# Substitutions in a minibinder against a bacterial cyclic diguanosine monophosphate-binding protein

The surface covered by the binder on its target, a bacterial cyclic diguanosine monophosphate-binding protein, comprised two proline-containing loops and a leucine-rich helical region near the C terminus. The starting design was a minibinder of 69 residues in four helices. Nothing was measured experimentally: all structures and outcomes were computational predictions.

Target sequence: MKHRRFRRIPFEAEVTLNVNDQVVAGELLDVAMKGALVGTEKELDLGQGDQCSLSITLPGTPILLDFQAELIHKEEHHYGFKFVSENLATLTHLRKLIELNTGDAEATRSELTEWLGN

Starting binder sequence: MSVAERRVEEFFRNVGESISPEAFPYAIFFYLSDPPILRELLREEFGLTREERREFVRVAKERLREYLQ

Each step made substitutions in the template, meaning the best design up to that point. Substituted residues always belong to the binder, and their contact partners to the target.

## Step 1: Tyr31→Trp/Leu64→Tyr/Leu68→Arg

Tyr31 lay against target Phe11, Leu58 and Thr61 and hydrogen-bonded to the Pro59 backbone, while Leu64 touched Leu116 and Leu68 touched Leu112. Relative to the template, the variant was predicted to bind far worse. It could not be placed reliably on the target. Loss of the tyrosine hydroxyl may have contributed, as may a charge introduced beside a target leucine.

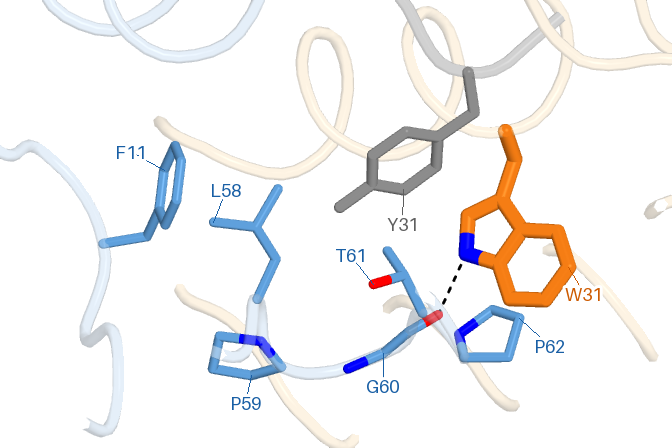
Tyr31→Trp, with the old side chain gray, the new one orange, and target residues including Phe11, Leu58 and Pro59 blue. Throughout, dashed lines are the polar contacts of just the one model drawn; the text counts only contacts that most of the models share.

## Step 2: Phe46→Met/Lys61→Leu/Arg65→Leu

Lys61 and Arg65 hydrogen-bonded to the backbones of target Trp115 and Leu116, respectively; Phe46 had no consistent contact. Judged against the template, these substitutions greatly diminished predicted binding. No dependable arrangement emerged, possibly because leucine side chains cannot donate hydrogen bonds to the carbonyls exposed at a helix end.

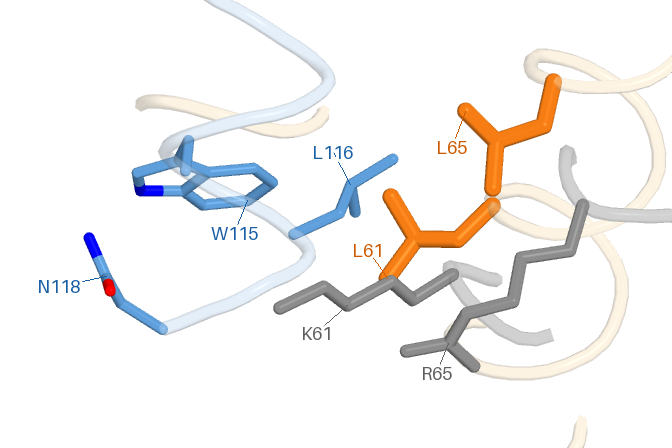
Lys61→Leu and Arg65→Leu beside target Trp115, Leu116 and Asn118.

## Step 3: Ala23→Trp/Arg65→Gly

Ala23 rested on target Pro10, and Arg65 held Leu116. When binding was modelled, the pair hurt it severely. The binder's position became uncertain. Tryptophan may have been too bulky, while glycine removed a bonding side chain and could have loosened the fourth helix.

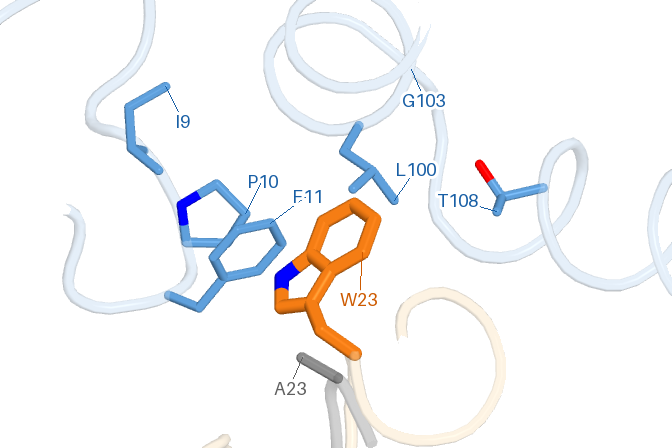
Ala23→Trp with target Pro10, Phe11 and Leu100.

## Step 4: Glu40→His/Arg65→Tyr

Glu40 touched target Ile63 and hydrogen-bonded to His93, while Arg65 bonded to Leu116. The substitutions were expected to weaken the complex greatly. His40 kept only the Ile63 contact and Tyr65 merely grazed Leu116. Binder Asp34 gained a hydrogen bond to target His93, apparently too little to compensate.

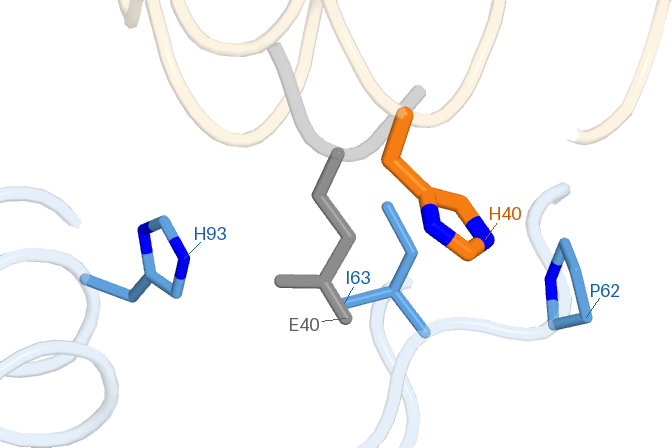
Glu40→His near target Pro62, Ile63 and His93.

## Step 5: Ile19→Val/Glu45→Gln

Ile19, in a binder loop, contacted target Phe11 and Pro59; Glu45 had no regular partner. Relative to the template, this variant was predicted to bind better, and both substitutions were carried forward. Val19 stayed against Pro59, and Gln45 reached Pro62. A smaller hydrophobic residue or a neutral amide may have fitted this target loop better, but their effects were not separated.

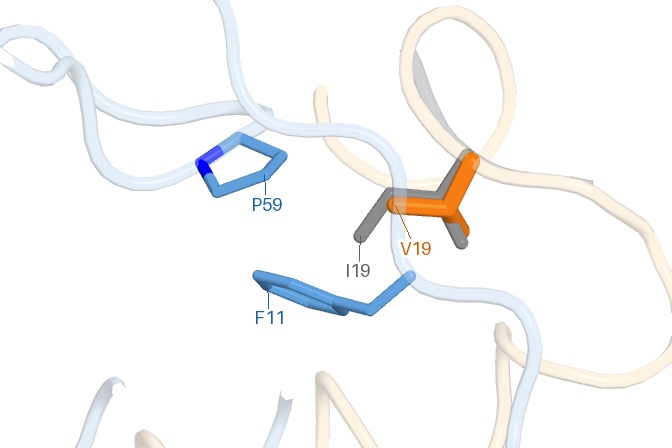
Ile19→Val beside target Phe11 and Pro59.

## Step 6: Glu22→Lys/Glu40→Asp

Glu22 formed a salt bridge with target Arg7 and touched Pro10; Glu40 engaged Ile63 and His93. Judged against the new template, the pair conferred much poorer predicted binding. Asp40 preserved both interactions, whereas Lys22 made no lasting contact. Placing a positive charge near the target's arginine-rich N terminus was therefore a plausible cause.

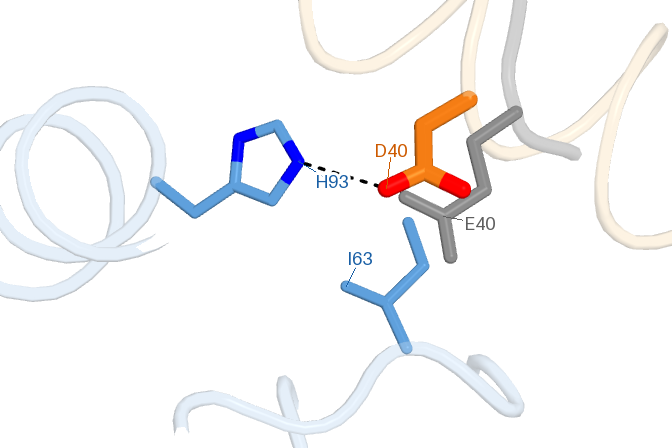
Glu40→Asp with target Ile63 and His93.

## Step 7: Ala27→Met/Phe30→Glu/Pro36→Glu

Ala27 touched target Phe11, Phe30 lay across Lys96, Leu100 and Thr108, and Pro36 met Thr92. On evaluation, the substitutions helped predicted binding, and all three entered the template.

Met27 reached target Leu97 and Leu100, Glu30 remained against Lys96 and Leu100, and Glu36 only brushed Ala89 and His93. Binder Ser18 gained a backbone-to-backbone hydrogen bond with Glu12, and binder Tyr26 exchanged Ile9 for Leu100 and Ala105. Methionine may have filled a hydrophobic space, with Glu30 complementing the lysine's charge, although neither was tested alone. Binder Glu22 lost its salt bridge, suggesting that this interaction was dispensable.

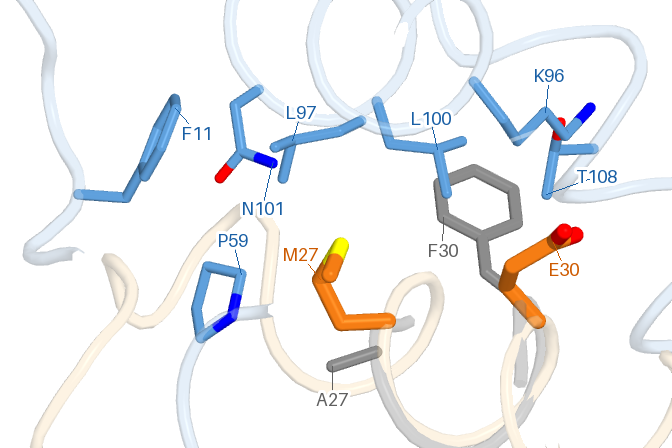
Phe30→Glu and Ala27→Met with target Phe11, Lys96, Leu97 and Leu100.

## Step 8: Tyr26→Glu/Leu38→Gly/Val59→Ile

Tyr26 nestled among target Leu100, Ala105, Thr108, Arg109 and Leu112; the other two residues lacked persistent contacts. The variant was expected to form a far weaker complex. Glu26 touched Thr108 and formed a salt bridge with Arg109, probably a poor exchange for the ring's broad packing. Gly38 might also have destabilized the third helix.

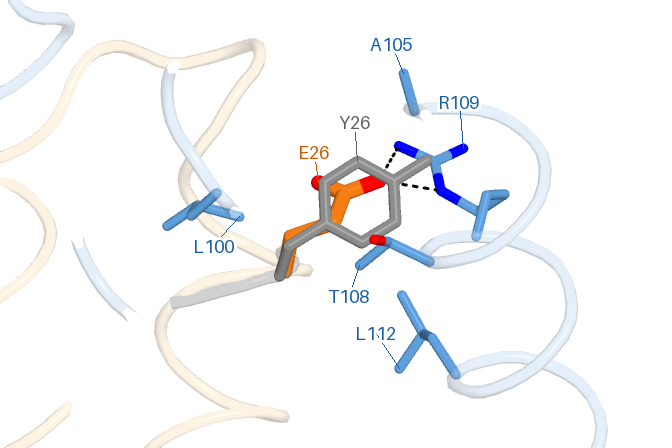
Tyr26→Glu among target Leu100, Ala105, Thr108, Arg109 and Leu112.

## Step 9: Met27→Ala/Ile37→Met

Met27 contacted target Leu97 and Leu100, and Ile37 contacted Leu58 and His93. Relative to the template, the variant was computed to bind far worse. No reliable complex was obtained. Alanine presumably could not reach the leucine pair, though replacing the branched isoleucine may also have mattered.

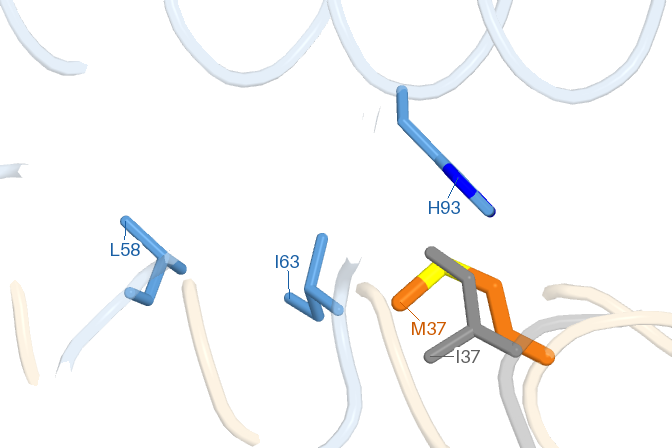
Ile37→Met near target Leu58, Ile63 and His93.

## Step 10: Tyr26→Glu/Phe46→Tyr

Tyr26 spanned the target patch from Leu100 to Leu112, while Phe46 had no stable partner. Judged against the template, modelled binding was greatly diminished. Glu26 again paired with Arg109 and gave up the leucine contacts, and binder Met27 left Leu97. Because binder Leu38 was intact here, suspicion fell more firmly on loss of the ring at position 26.

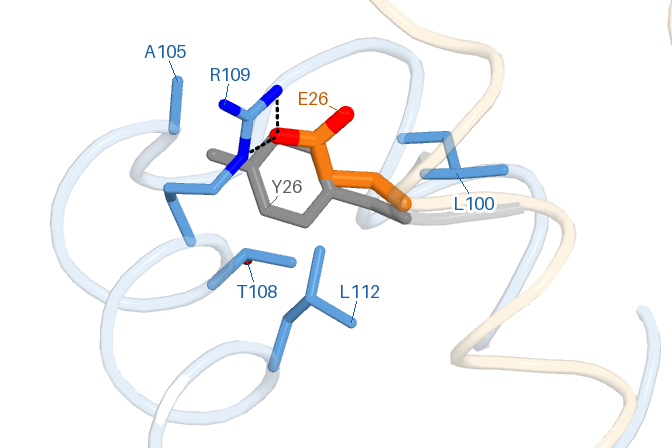
Tyr26→Glu with target Leu100, Arg109 and Leu112.

## Step 11: Ser18→Ile/Tyr31→Gln/Arg65→Ile

Ser18 touched target Pro59 and hydrogen-bonded to the Glu12 and Gly60 backbones; Tyr31 bonded to Pro59, and Arg65 to Leu116. When binding was computed, the combination hurt it badly. The binding geometry was unresolved, perhaps because three side chains that recognized target backbone had been replaced at once.

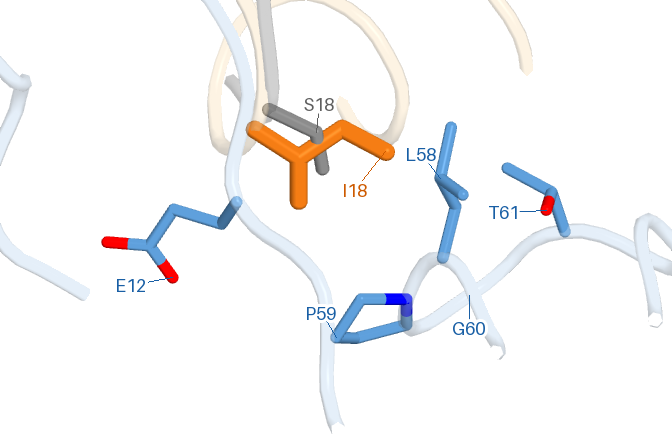
Ser18→Ile beside target Glu12, Pro59 and Gly60.

## Step 12: Asn14→Ser/Asp34→Asn/Lys61→Val

Asn14 touched target Gly60, Asp34 hydrogen-bonded to His93, and Lys61 bonded to the Trp115 backbone while also contacting Leu116. These substitutions were expected to weaken the complex markedly. Ser14 gained a hydrogen bond to the Gly60 backbone, but Asn34 only skimmed Thr92 and His93, and Val61 retained just the packing against Trp115. The lost interactions seemingly outweighed the new one.

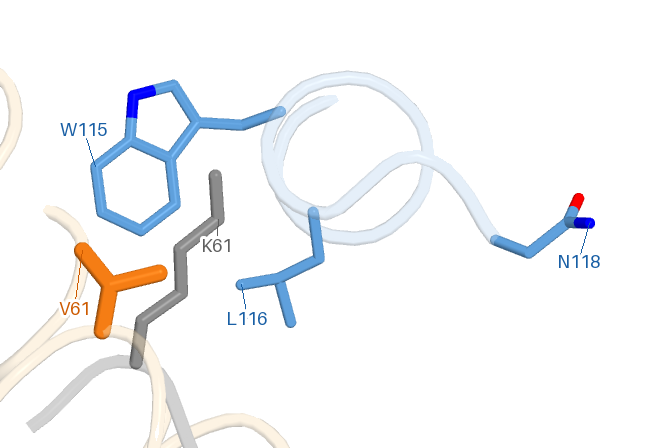
Lys61→Val near target Trp115, Leu116 and Asn118.

## Step 13: Ser18→Gly/Tyr31→Phe/Arg65→Tyr

The original side chains hydrogen-bonded to the target backbone at Gly60, Pro59 and Leu116, respectively. Relative to the template, predicted binding was far worse. The binder had no well-defined placement. Keeping an aromatic ring at position 31 was thus insufficient in this combination, consistent with a role for the polar groups removed.

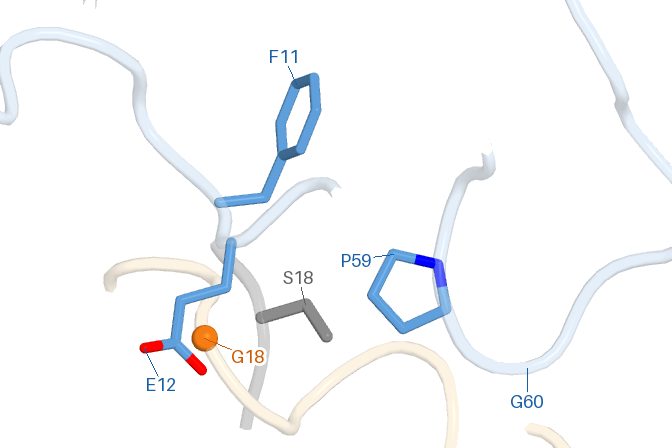
Ser18→Gly with target Phe11, Glu12, Pro59 and Gly60.

## Step 14: Tyr26→Glu/Leu38→Gly

Tyr26 sat between target Leu100 and Leu112, and Leu38 made no sustained contact. Judged against the template, the pair sharply reduced predicted binding. Glu26 once more contacted only Thr108 and Arg109. The decline in step 8 therefore did not require Val59→Ile, and lost aromatic packing remained a likely explanation.

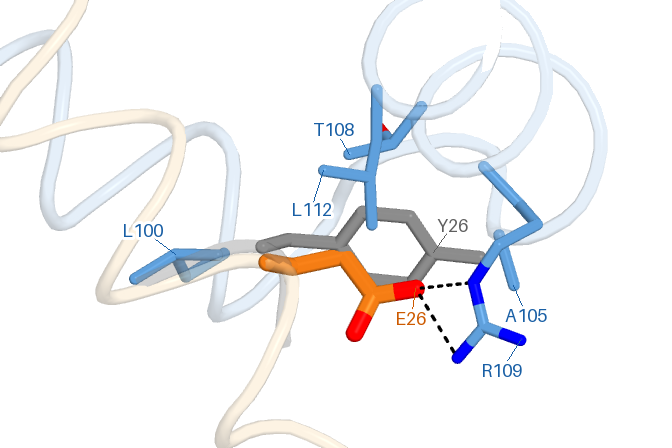
Tyr26→Glu beside target Thr108, Arg109 and Leu112.

## Step 15: Arg39→Glu/Arg50→Glu

Neither arginine contacted the target consistently. On evaluation, the two charge reversals hurt predicted binding greatly. Neither glutamate engaged the target either, so direct contacts did not explain the result. Elsewhere, binder Ser18 lost its bond to Gly60 and binder Ser20 gained one to Pro10. This shift also accompanied steps 8, 10, 12 and 14, and so was not specific to any substitution.

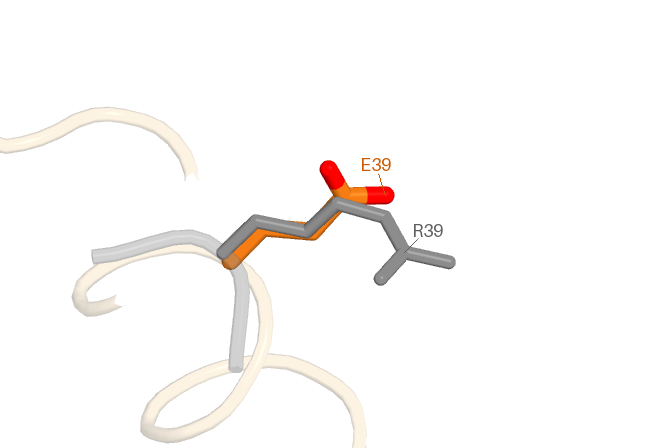
Arg39→Glu, with no target residue near enough to be drawn.

## Step 16: Ser18→Ala/Tyr26→Phe/Leu64→Asn

Ser18 bridged target Glu12 and Gly60, Tyr26 covered the helical patch, and Leu64 lightly touched Leu112 and Trp115. The variant was expected to form a much weaker complex. Its contacts could not be assigned reliably. Either missing hydroxyl might have mattered, or asparagine, a poor helix former, might have disturbed the fourth helix.

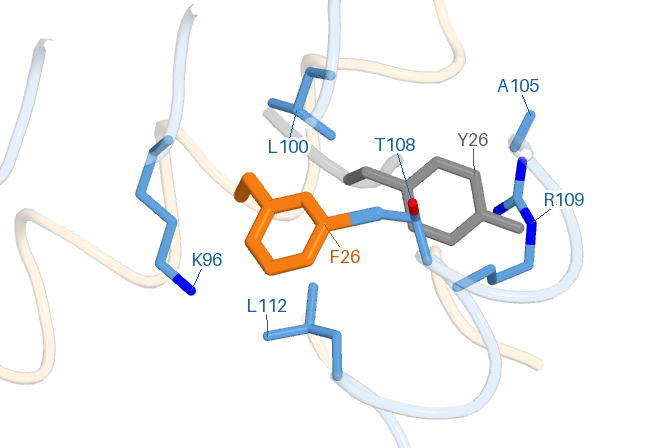
Tyr26→Phe with target Leu100, Thr108, Arg109 and Leu112.

## The resulting design: Ile19→Val/Ala27→Met/Phe30→Glu/Pro36→Glu/Glu45→Gln

The best design overall combined the substitutions of steps 5 and 7. It was predicted to bind far better than the starting design, and its interface was modelled with confidence.

Final binder sequence: MSVAERRVEEFFRNVGESVSPEAFPYMIFEYLSDPEILRELLREQFGLTREERREFVRVAKERLREYLQ

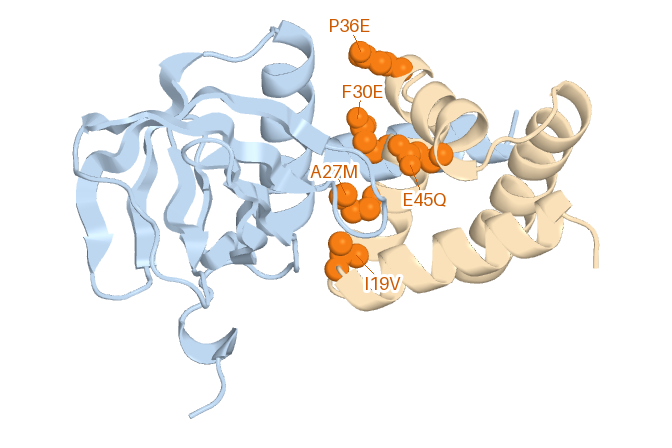
The final complex, with the target pale blue, the binder pale orange, and side chains differing from the start as orange spheres.

## What the target asked of a binder

The predictions favored a hydrophobic center bordered by hydrogen bonds to the target backbone. At the center, binder Tyr26 and Met27 supplied a ring and a long nonpolar chain around target Leu100, while binder Phe29 and Leu32, never varied, covered target Trp115. Glutamate was accommodated at binder position 30, beside target Lys96.

Along the target loop from Leu58 to Ile63, the favored binder presented hydroxyls at Ser18 and Tyr31, branched hydrophobic residues at Val19 and Ile37, and a neutral amide at Gln45. Binder Asp34 offered a carboxylate to target His93, and the long donors Lys61 and Arg65 reached the backbone of target Trp115 and Leu116.

The predictions disfavored variants that removed these hydrogen bonds, traded the Tyr26 ring for a salt bridge, shortened Met27, put a bulky residue at position 23, or reversed the charge at positions 22, 39 and 50 of the binder. Since every step combined substitutions, these preferences for individual positions remained inferences.